The target is a putative nucleotidyltransferase from Ignavibacterium album.

Target sequence: MITNETLNIIIKEVELLSREIFRDNLEKVILFGSYARGDFDSESDIDVAVLLNLEEAALNNYFDEISQVSTDLSLKYGIMISILLVSNKTFYTYKDVLPFYKNFIKEGKVYYGRS

Starting binder sequence: SLMEKIYEKLKEYLESDDPEEKDELFEEVIEDGVELIPSEKDQKKLKKAGKKLLKSVKDEKFQKEAKAEGLTPEEYAALQFMLELLLKIQRNQ

Modelled complex:
Amino acid sequence: MITNETLNIIIKEVELLSREIFRDNLEKVILFGSYARGDFDSESDIDVAVLLNLEEAALNNYFDEISQVSTDLSLKYGIMISILLVSNKTFYTYKDVLPFYKNFIKEGKVYYGRS
Amino acid sequence: SLMEKIYEKLKEYLESDDPEEKDELFEEVIEDGVELIPSEKDQKKLKKAGKKLLKSVKDEKFQKEAKAEGLTPEEYAALQFMLELLLKIQRNQ
């Protein structure tokens, strides 16, 4: 069971590594899942979404590298860390149905803090 | 498509002023999302996550996190559920 301090360190490492990989395409990093809700247990993954200004097809170019980041961090901290890559372009497909996605993406410049 | 139905129900959830209607709509979103997941193990995890999110909108810590993102608690719950769903879809490819 990790502390809130260690959780923040892990999220920060994901943010820094994502910045190195994605540069100006990085829009936002957000914690989600049981750790964001606070209802995690000993079997729970730390789930982090990396929102990118890239087409969905372009994400394929990064899956091997991101898989390696996830594996390395998971081994370092002794907990499964799952990284989901999300294309902001895909979210815009539904912007007229869920307009808050537009505001969420618009306000999210590249951040290194928790979302 | 089923994904389009999920997005439409989330819009109705966000627009509703009736707490019981909101609960029913979010429960329907959970059920529709579960249908997209082949693995029964991940279906159970998604359902559990969705039910927790439904309750989290009243939690003060969750509300503070939503506000920090410029979202209402209900909007933040909708975002969180969609991220959970997308992760489960990606895992089951």
């Amino acid at each position: 069971m990790i502390t809130n301090e260690t959780l923040n360190i892990i999220i920060k490492e994901v943010e820094l590594l994502s910045r190195e990989i994605f540069r100006d395409n990085l829009e936002k990093v957000i914690l989600f899942g049981s750790y964001a809700r606070g209802d995690f247990d000993s079997e729970s993954d730390i789930d982090v979404a990396v929102l990118l200004n890239l087409e969905e097809a372009a994400l394929n170019n990064y899956f091997d590298e991101i898989s390696q980041v996830s594996t390395d961090l998971s081994l370092k901290y002794g907990i499964m860390i799952s990284i989901l890559l999300v294309s902001n372009k895909t979210f815009y497909t539904y912007k007229d149905v869920l307009p808050f996605y537009k505001n969420f993406i618009k306000e999210g410049k590249v951040y290194y803090g928790r979302s | 498509s089923l994904m389009e139905k999920i997005y439409e129900k989330l819009k109705e959830y966000l627009e509703s002023d009736d707490p019981e209607e909101k609960d029913e709509l979010f429960e329907e979103v959970i059920e529709d999302g579960v249908e997209l997941i082949p693995s029964e193990k991940d279906q159970k995890k998604l359902k559990k996550a969705g039910k927790k999110l439904l309750k989290s909108v009243k939690d003060e810590k969750f509300q503070k996190e939503a506000k920090a993102e410029g979202l209402t608690p209900e909007e933040y719950a909708a975002l969180q559920f969609m991220l959970e769903l997308l992760l489960k879809i990606q895992r089951n490819q």

All structures and outcomes here are computed predictions, and none has been confirmed by experiment.

## Step 1: Binder positions 8, 83 and 84

Glu8→Thr/Leu83→Ile/Glu84→Phe is predicted to be severely damaging. In the starting design, our first template, Glu8 only grazes target Val97, but helix 5 is closely engaged: Leu83 rests on target Phe32, Ala49 and Leu84, and Glu84 forms a salt bridge with target Arg37. The variant cannot be placed reliably, so we can only suspect the lost charge or the β-branched isoleucine.

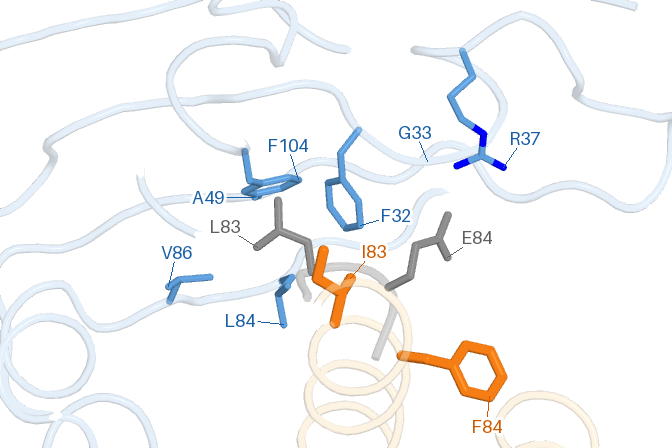
Leu83→Ile and Glu84→Phe near target Phe32, Arg37, Ala49 and Leu84, with old side chains gray, new ones orange and target residues blue. In every panel, a dashed line is a polar contact in that particular model; the text counts only contacts that most of the models share.

## Step 2: Positions 7 and 52

With Tyr7→Phe/Lys52→Glu the modelled interface improves, and this becomes the template. On helix 1, Phe7 keeps target Tyr94 and Leu98 and exchanges Tyr101 for Phe91 and Val97, while binder Met82 and Leu86 also reach target Phe91. Dropping the hydroxyl may suit this hydrophobic patch. On helix 3, Glu52 adds contact with target Arg37, though it sits beside the like-charged Asp39. Either mutation could be responsible.

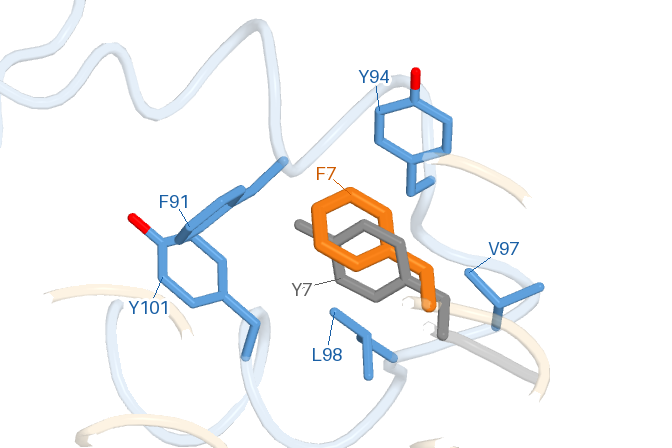
Tyr7→Phe among target Phe91, Tyr94, Val97, Leu98 and Tyr101.

## Step 3: Positions 65, 69 and 86

After Glu65→Asp/Glu69→Lys/Leu86→Glu the modelled interface deteriorates sharply. The binder shifts its pose, and peripheral position 65 says little about why. Reversing the charge at 69, on helix 4, breaks a salt bridge to target Lys28 and leaves the lysine against target Glu107. Glu86 retains target Leu84 but loses Val86 and Phe91, plausibly because a carboxylate suits that nonpolar surface poorly.

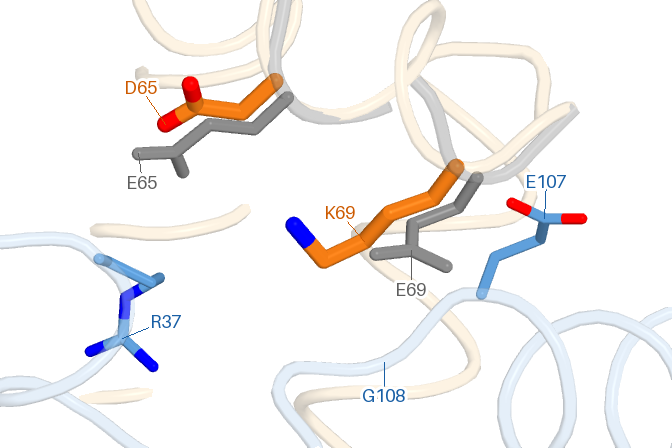
Glu69→Lys and Glu65→Asp near target Arg37, Glu107 and Gly108, with the old binder laid onto the new pose.

## Step 4: Positions 76 and 87

Tyr76→Ile/Leu87→Ile is predicted to be highly damaging. In the template, Tyr76 merely brushes target Ile30 and Leu31, whereas Leu87 lies against target Phe32 and Leu84. No dependable pose emerges for the variant. Two new β-branched residues might strain helix 5, but that is conjecture.

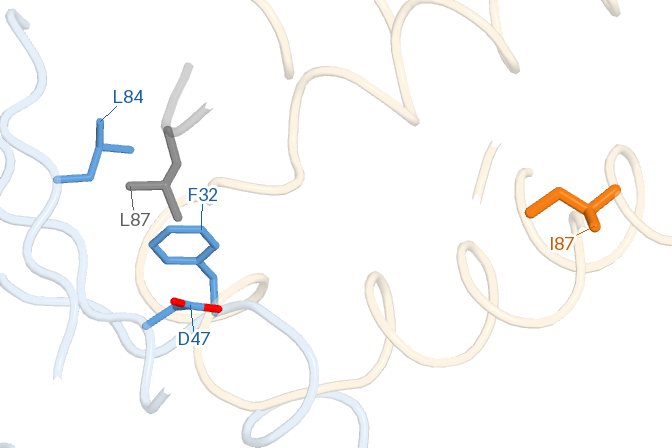
Leu87→Ile near target Phe32, Asp47 and Leu84, with the variant laid onto the template's pose.

## Step 5: Positions 52 and 84

The modelled interface deteriorates badly with Glu52→Tyr/Glu84→Leu. Tyr52 still touches target Asp39 and Leu84 of the binder still touches target Phe32, but both let go of target Arg37. Repulsion from target Asp39 and Asp47 disappears too, so the acids' pairing with the arginine probably outweighs their awkward neighbours.

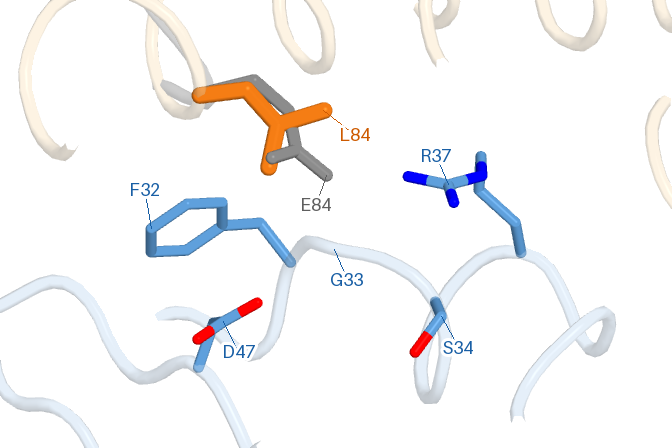
Glu84→Leu beside target Phe32, Arg37 and Asp47.

## Step 6: Position 8

Glu8→Val is predicted to be tolerated, with no real change, so the template stands. Both side chains only skim target Val97, and binder Phe7 loses target Phe91 at no evident cost. This rim position seems undemanding, which points suspicion in step 1 toward helix 5.

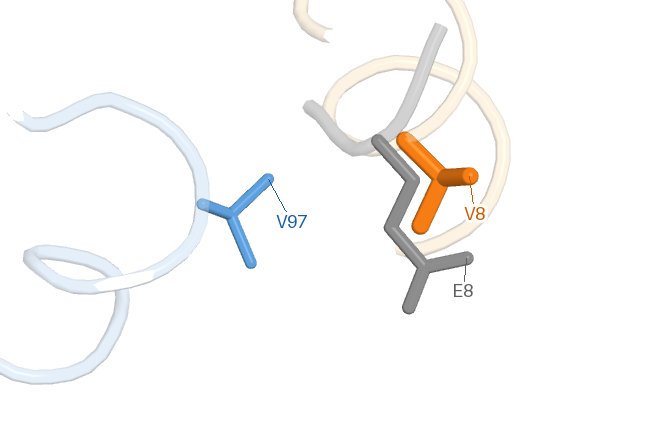
Glu8→Val beside target Val97.

## Step 7: Position 80

Gln80→Glu is predicted to be damaging. The glutamine, on helix 5, hydrogen-bonds to the backbone of target Leu31 and Gly33. Glutamate stays on target Phe32 but trades those bonds for a salt bridge to Arg37, while binder Leu71 and Met82 lose target Phe104 and Phe91, respectively. A charge so near the backbone may cost more in desolvation than the salt bridge repays.

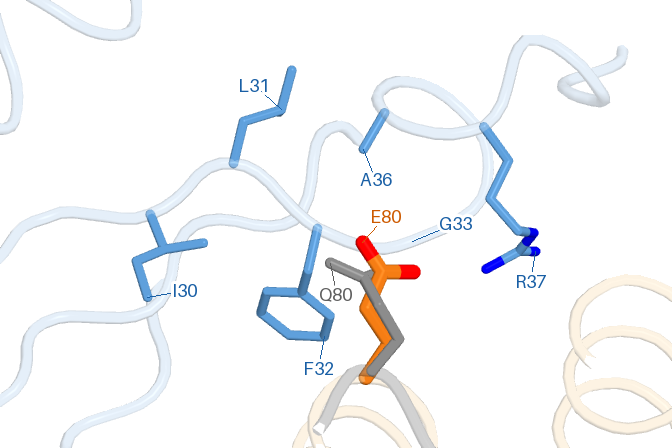
Gln80→Glu near target Leu31, Phe32, Gly33 and Arg37.

## Step 8: Position 83

Leu83→Phe is predicted to be advantageous, and we carry it forward. The ring keeps the leucine's contacts with target Phe32, Ala49 and Leu84 and extends to Leu51 and Val86, apparently filling spare room over the target's hydrophobic strands. Nearby, binder Gln90 gains a hydrogen bond to the backbone of target Ile83.

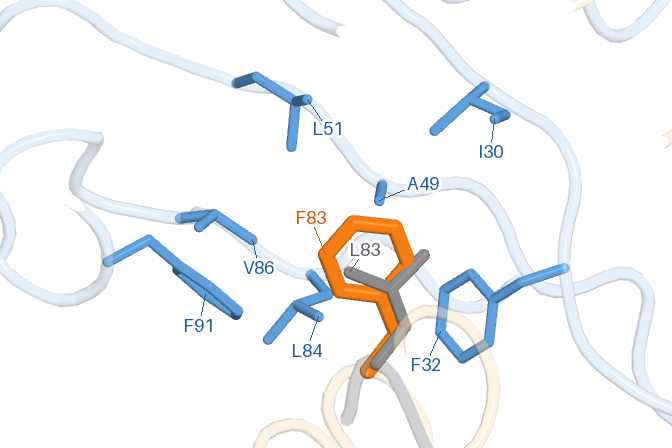
Leu83→Phe among target Phe32, Ala49, Leu51, Leu84 and Val86.

## Step 9: Positions 75 and 83

With Glu75→Ile/Phe83→Tyr the modelled interface deteriorates drastically. The template's Glu75 leans on target Phe100, and the variant's placement is too uncertain to interpret. Tyrosine would push a hydroxyl into the nonpolar pocket around binder position 83, a plausible penalty, although the isoleucine may contribute.

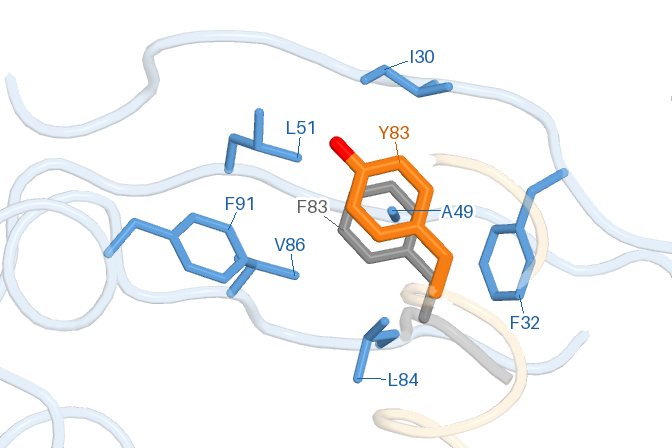
Phe83→Tyr near target Phe32, Ala49, Leu51, Leu84 and Val86.

## Step 10: Position 10

Leu10→Phe leaves the modelled interface essentially unchanged and is not retained. Either side chain on helix 1 makes only glancing contact with target Leu98, so the extra bulk seems to find nothing to fill.

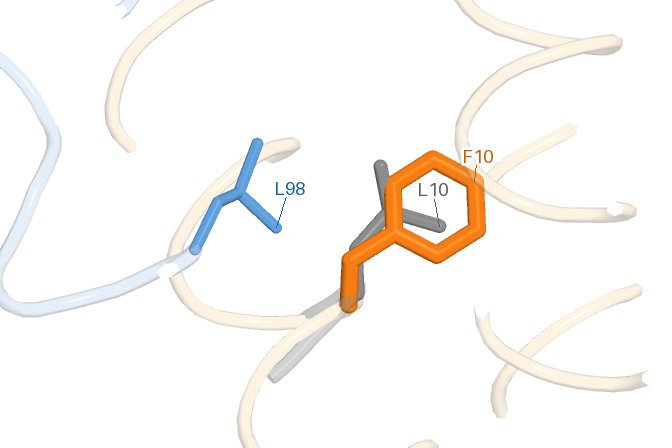
Leu10→Phe beside target Leu98.

## Step 11: Positions 62 and 71

Phe62→Ile/Leu71→Ala is predicted to be damaging. On helix 4, Phe62 lay against target Arg37, and isoleucine makes no lasting contact. In the following loop, Leu71 spanned target Phe100 and Phe104, but alanine reaches only Phe100. The salt bridge from binder Glu69 to target Lys28 also goes, suggesting that the smaller side chains loosen this region.

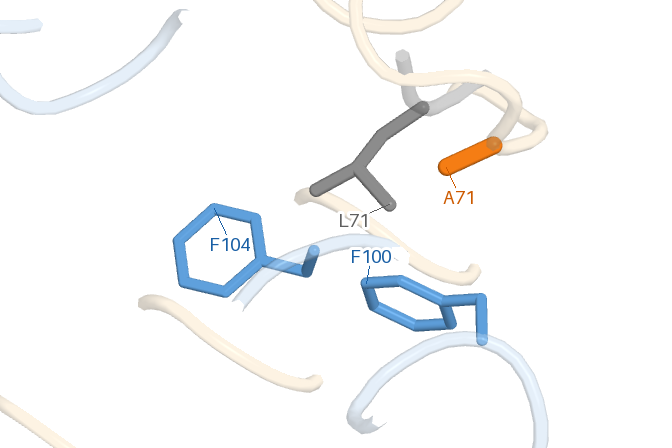
Leu71→Ala beside target Phe100 and Phe104.

## Step 12: Positions 16, 69 and 75

The modelled interface deteriorates with Ser16→Glu/Glu69→Ala/Glu75→Gln. Loop position 16 stays clear of the target, and Gln75 rests on target Phe100 as the glutamate did. The likeliest cause is Ala69, which keeps target Phe104 but gives up Ile30 and the Lys28 salt bridge.

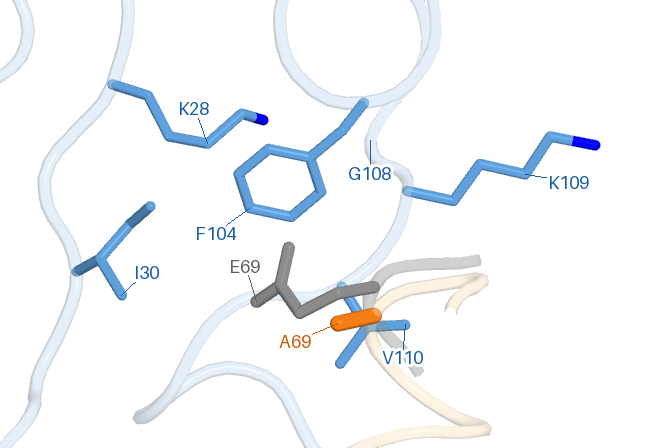
Glu69→Ala near target Lys28, Ile30 and Phe104.

## Step 13: Positions 48, 71 and 91

Lys48→Arg/Leu71→Ala/Arg91→Phe is predicted to be damaging. Arg48, on helix 3, gains a salt bridge to target Asp41, but Ala71 again falls short of target Phe104. At the end of helix 5, the binder's new Phe91 abandons the arginine's salt bridge to target Asp45 and hydrogen bond to Ser82. These losses presumably outweigh the gain.

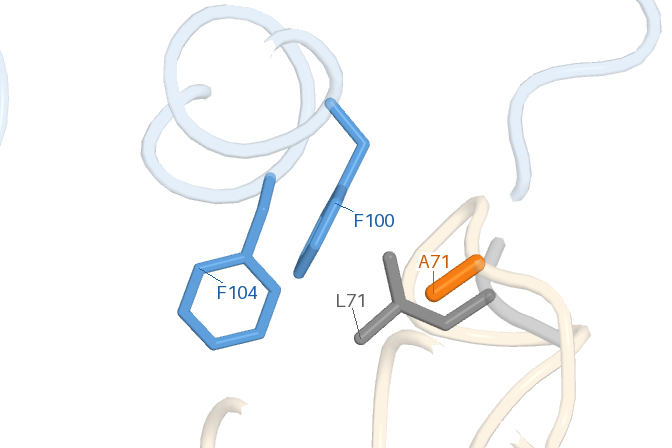
Leu71→Ala with target Phe100 and Phe104.

## Step 14: Positions 53 and 91

Leu53→Phe/Arg91→Tyr makes the modelled interface deteriorate steeply. Phe53 stays against target Arg37, but its binder neighbour Glu52 loses target Arg37 and Asp39, perhaps displaced by the ring. Tyr91 only grazes target Ser70, Ser82 and Ile83 and has no charge to offer Asp45.

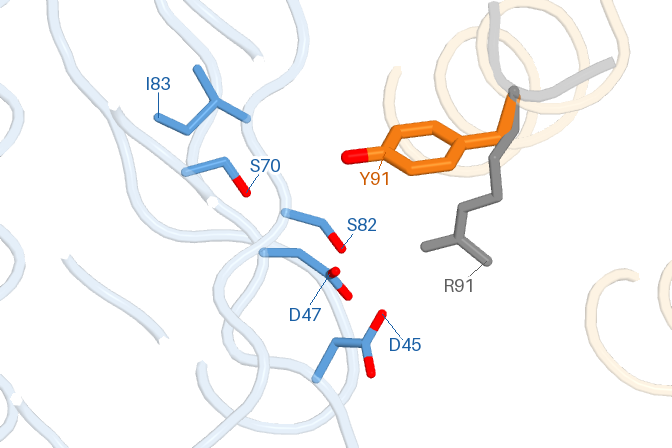
Arg91→Tyr near target Asp45, Ser70, Ser82 and Ile83.

## Step 15: Positions 7, 69 and 80

Phe7→Ser/Glu69→Asp/Gln80→Lys is predicted to be very damaging. Ser7 is too small to cover the patch around target Phe91 and Tyr94. Asp69 keeps the charge but loses target Lys28, probably for lack of reach. Lys80 still bonds to the backbone of target Leu31 but leaves Phe32 and Gly33. Any of these could contribute.

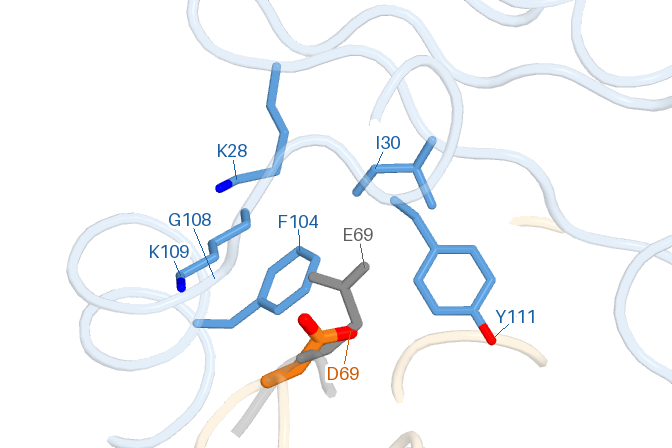
Glu69→Asp near target Lys28, Ile30 and Phe104.

## Step 16: Positions 11, 80 and 91

The modelled interface improves with Lys11→Glu/Gln80→Met/Arg91→Lys, giving a new template. Lys91 preserves the salt bridge to target Asp45 without the bond to Ser82. Met80 gives up the backbone hydrogen bonds yet stays on target Phe32, so those bonds seem dispensable when the side chain is uncharged. Glu11, on helix 1, moves from target Val97 to the like-charged Asp96, while binder Leu79 gains target Phe91. The contacts do not clearly explain the improvement, and no single mutation can be credited.

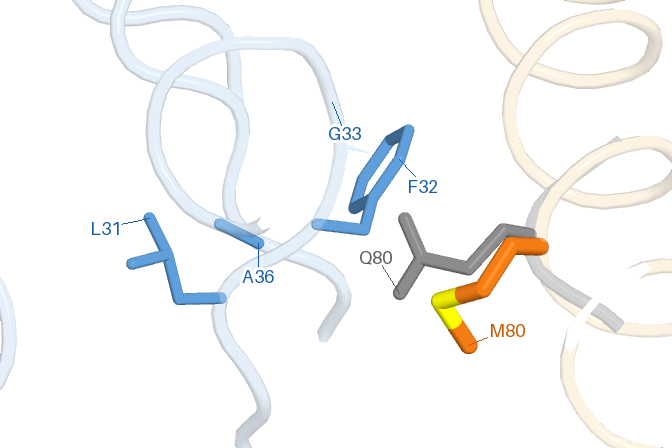
Gln80→Met near target Leu31, Phe32 and Gly33.

## What the target asks of a binder

The best design carries Tyr7→Phe/Lys11→Glu/Lys52→Glu/Gln80→Met/Leu83→Phe/Arg91→Lys. Its modelled interface improves greatly on the start and is predicted with confidence.

Final binder sequence: SLMEKIFEKLEEYLESDDPEEKDELFEEVIEDGVELIPSEKDQKKLKKAGKELLKSVKDEKFQKEAKAEGLTPEEYAALMFMFELLLKIQKNQ

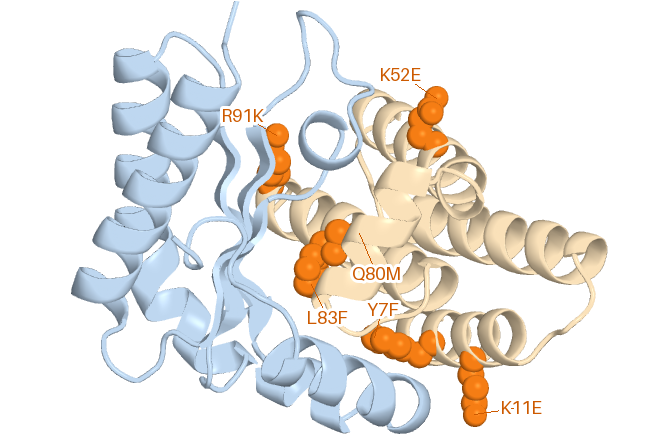
The final complex, with the target pale blue, the binder pale orange and side chains that differ from the start as orange spheres.

The predictions favor a hydrophobic face on helix 5, with binder Leu79, Phe83, Leu86 and Leu87 covering target Phe32, Leu84, Phe91 and their neighbours. Phenylalanine at 83 is the only gain isolated to one mutation. Binder Phe7 and Leu71 extend this face to target Tyr94 and the Phe100–Phe104 pair, and position 80 does best uncharged.

Around that core, they favor matched charges with enough reach: binder Glu69 for target Lys28, Glu84 and perhaps Glu52 for target Arg37, and lysine or arginine at 91 for target Asp45. Binder positions 8 and 10 appear permissive.

On the evidence of mostly combined mutations, the predictions argue against shrinking binder residues 7, 69 or 71, putting polar groups at 83 or 86, adding isoleucines to helix 5, and replacing the salt bridges at 84 or 91 with hydrophobic side chains.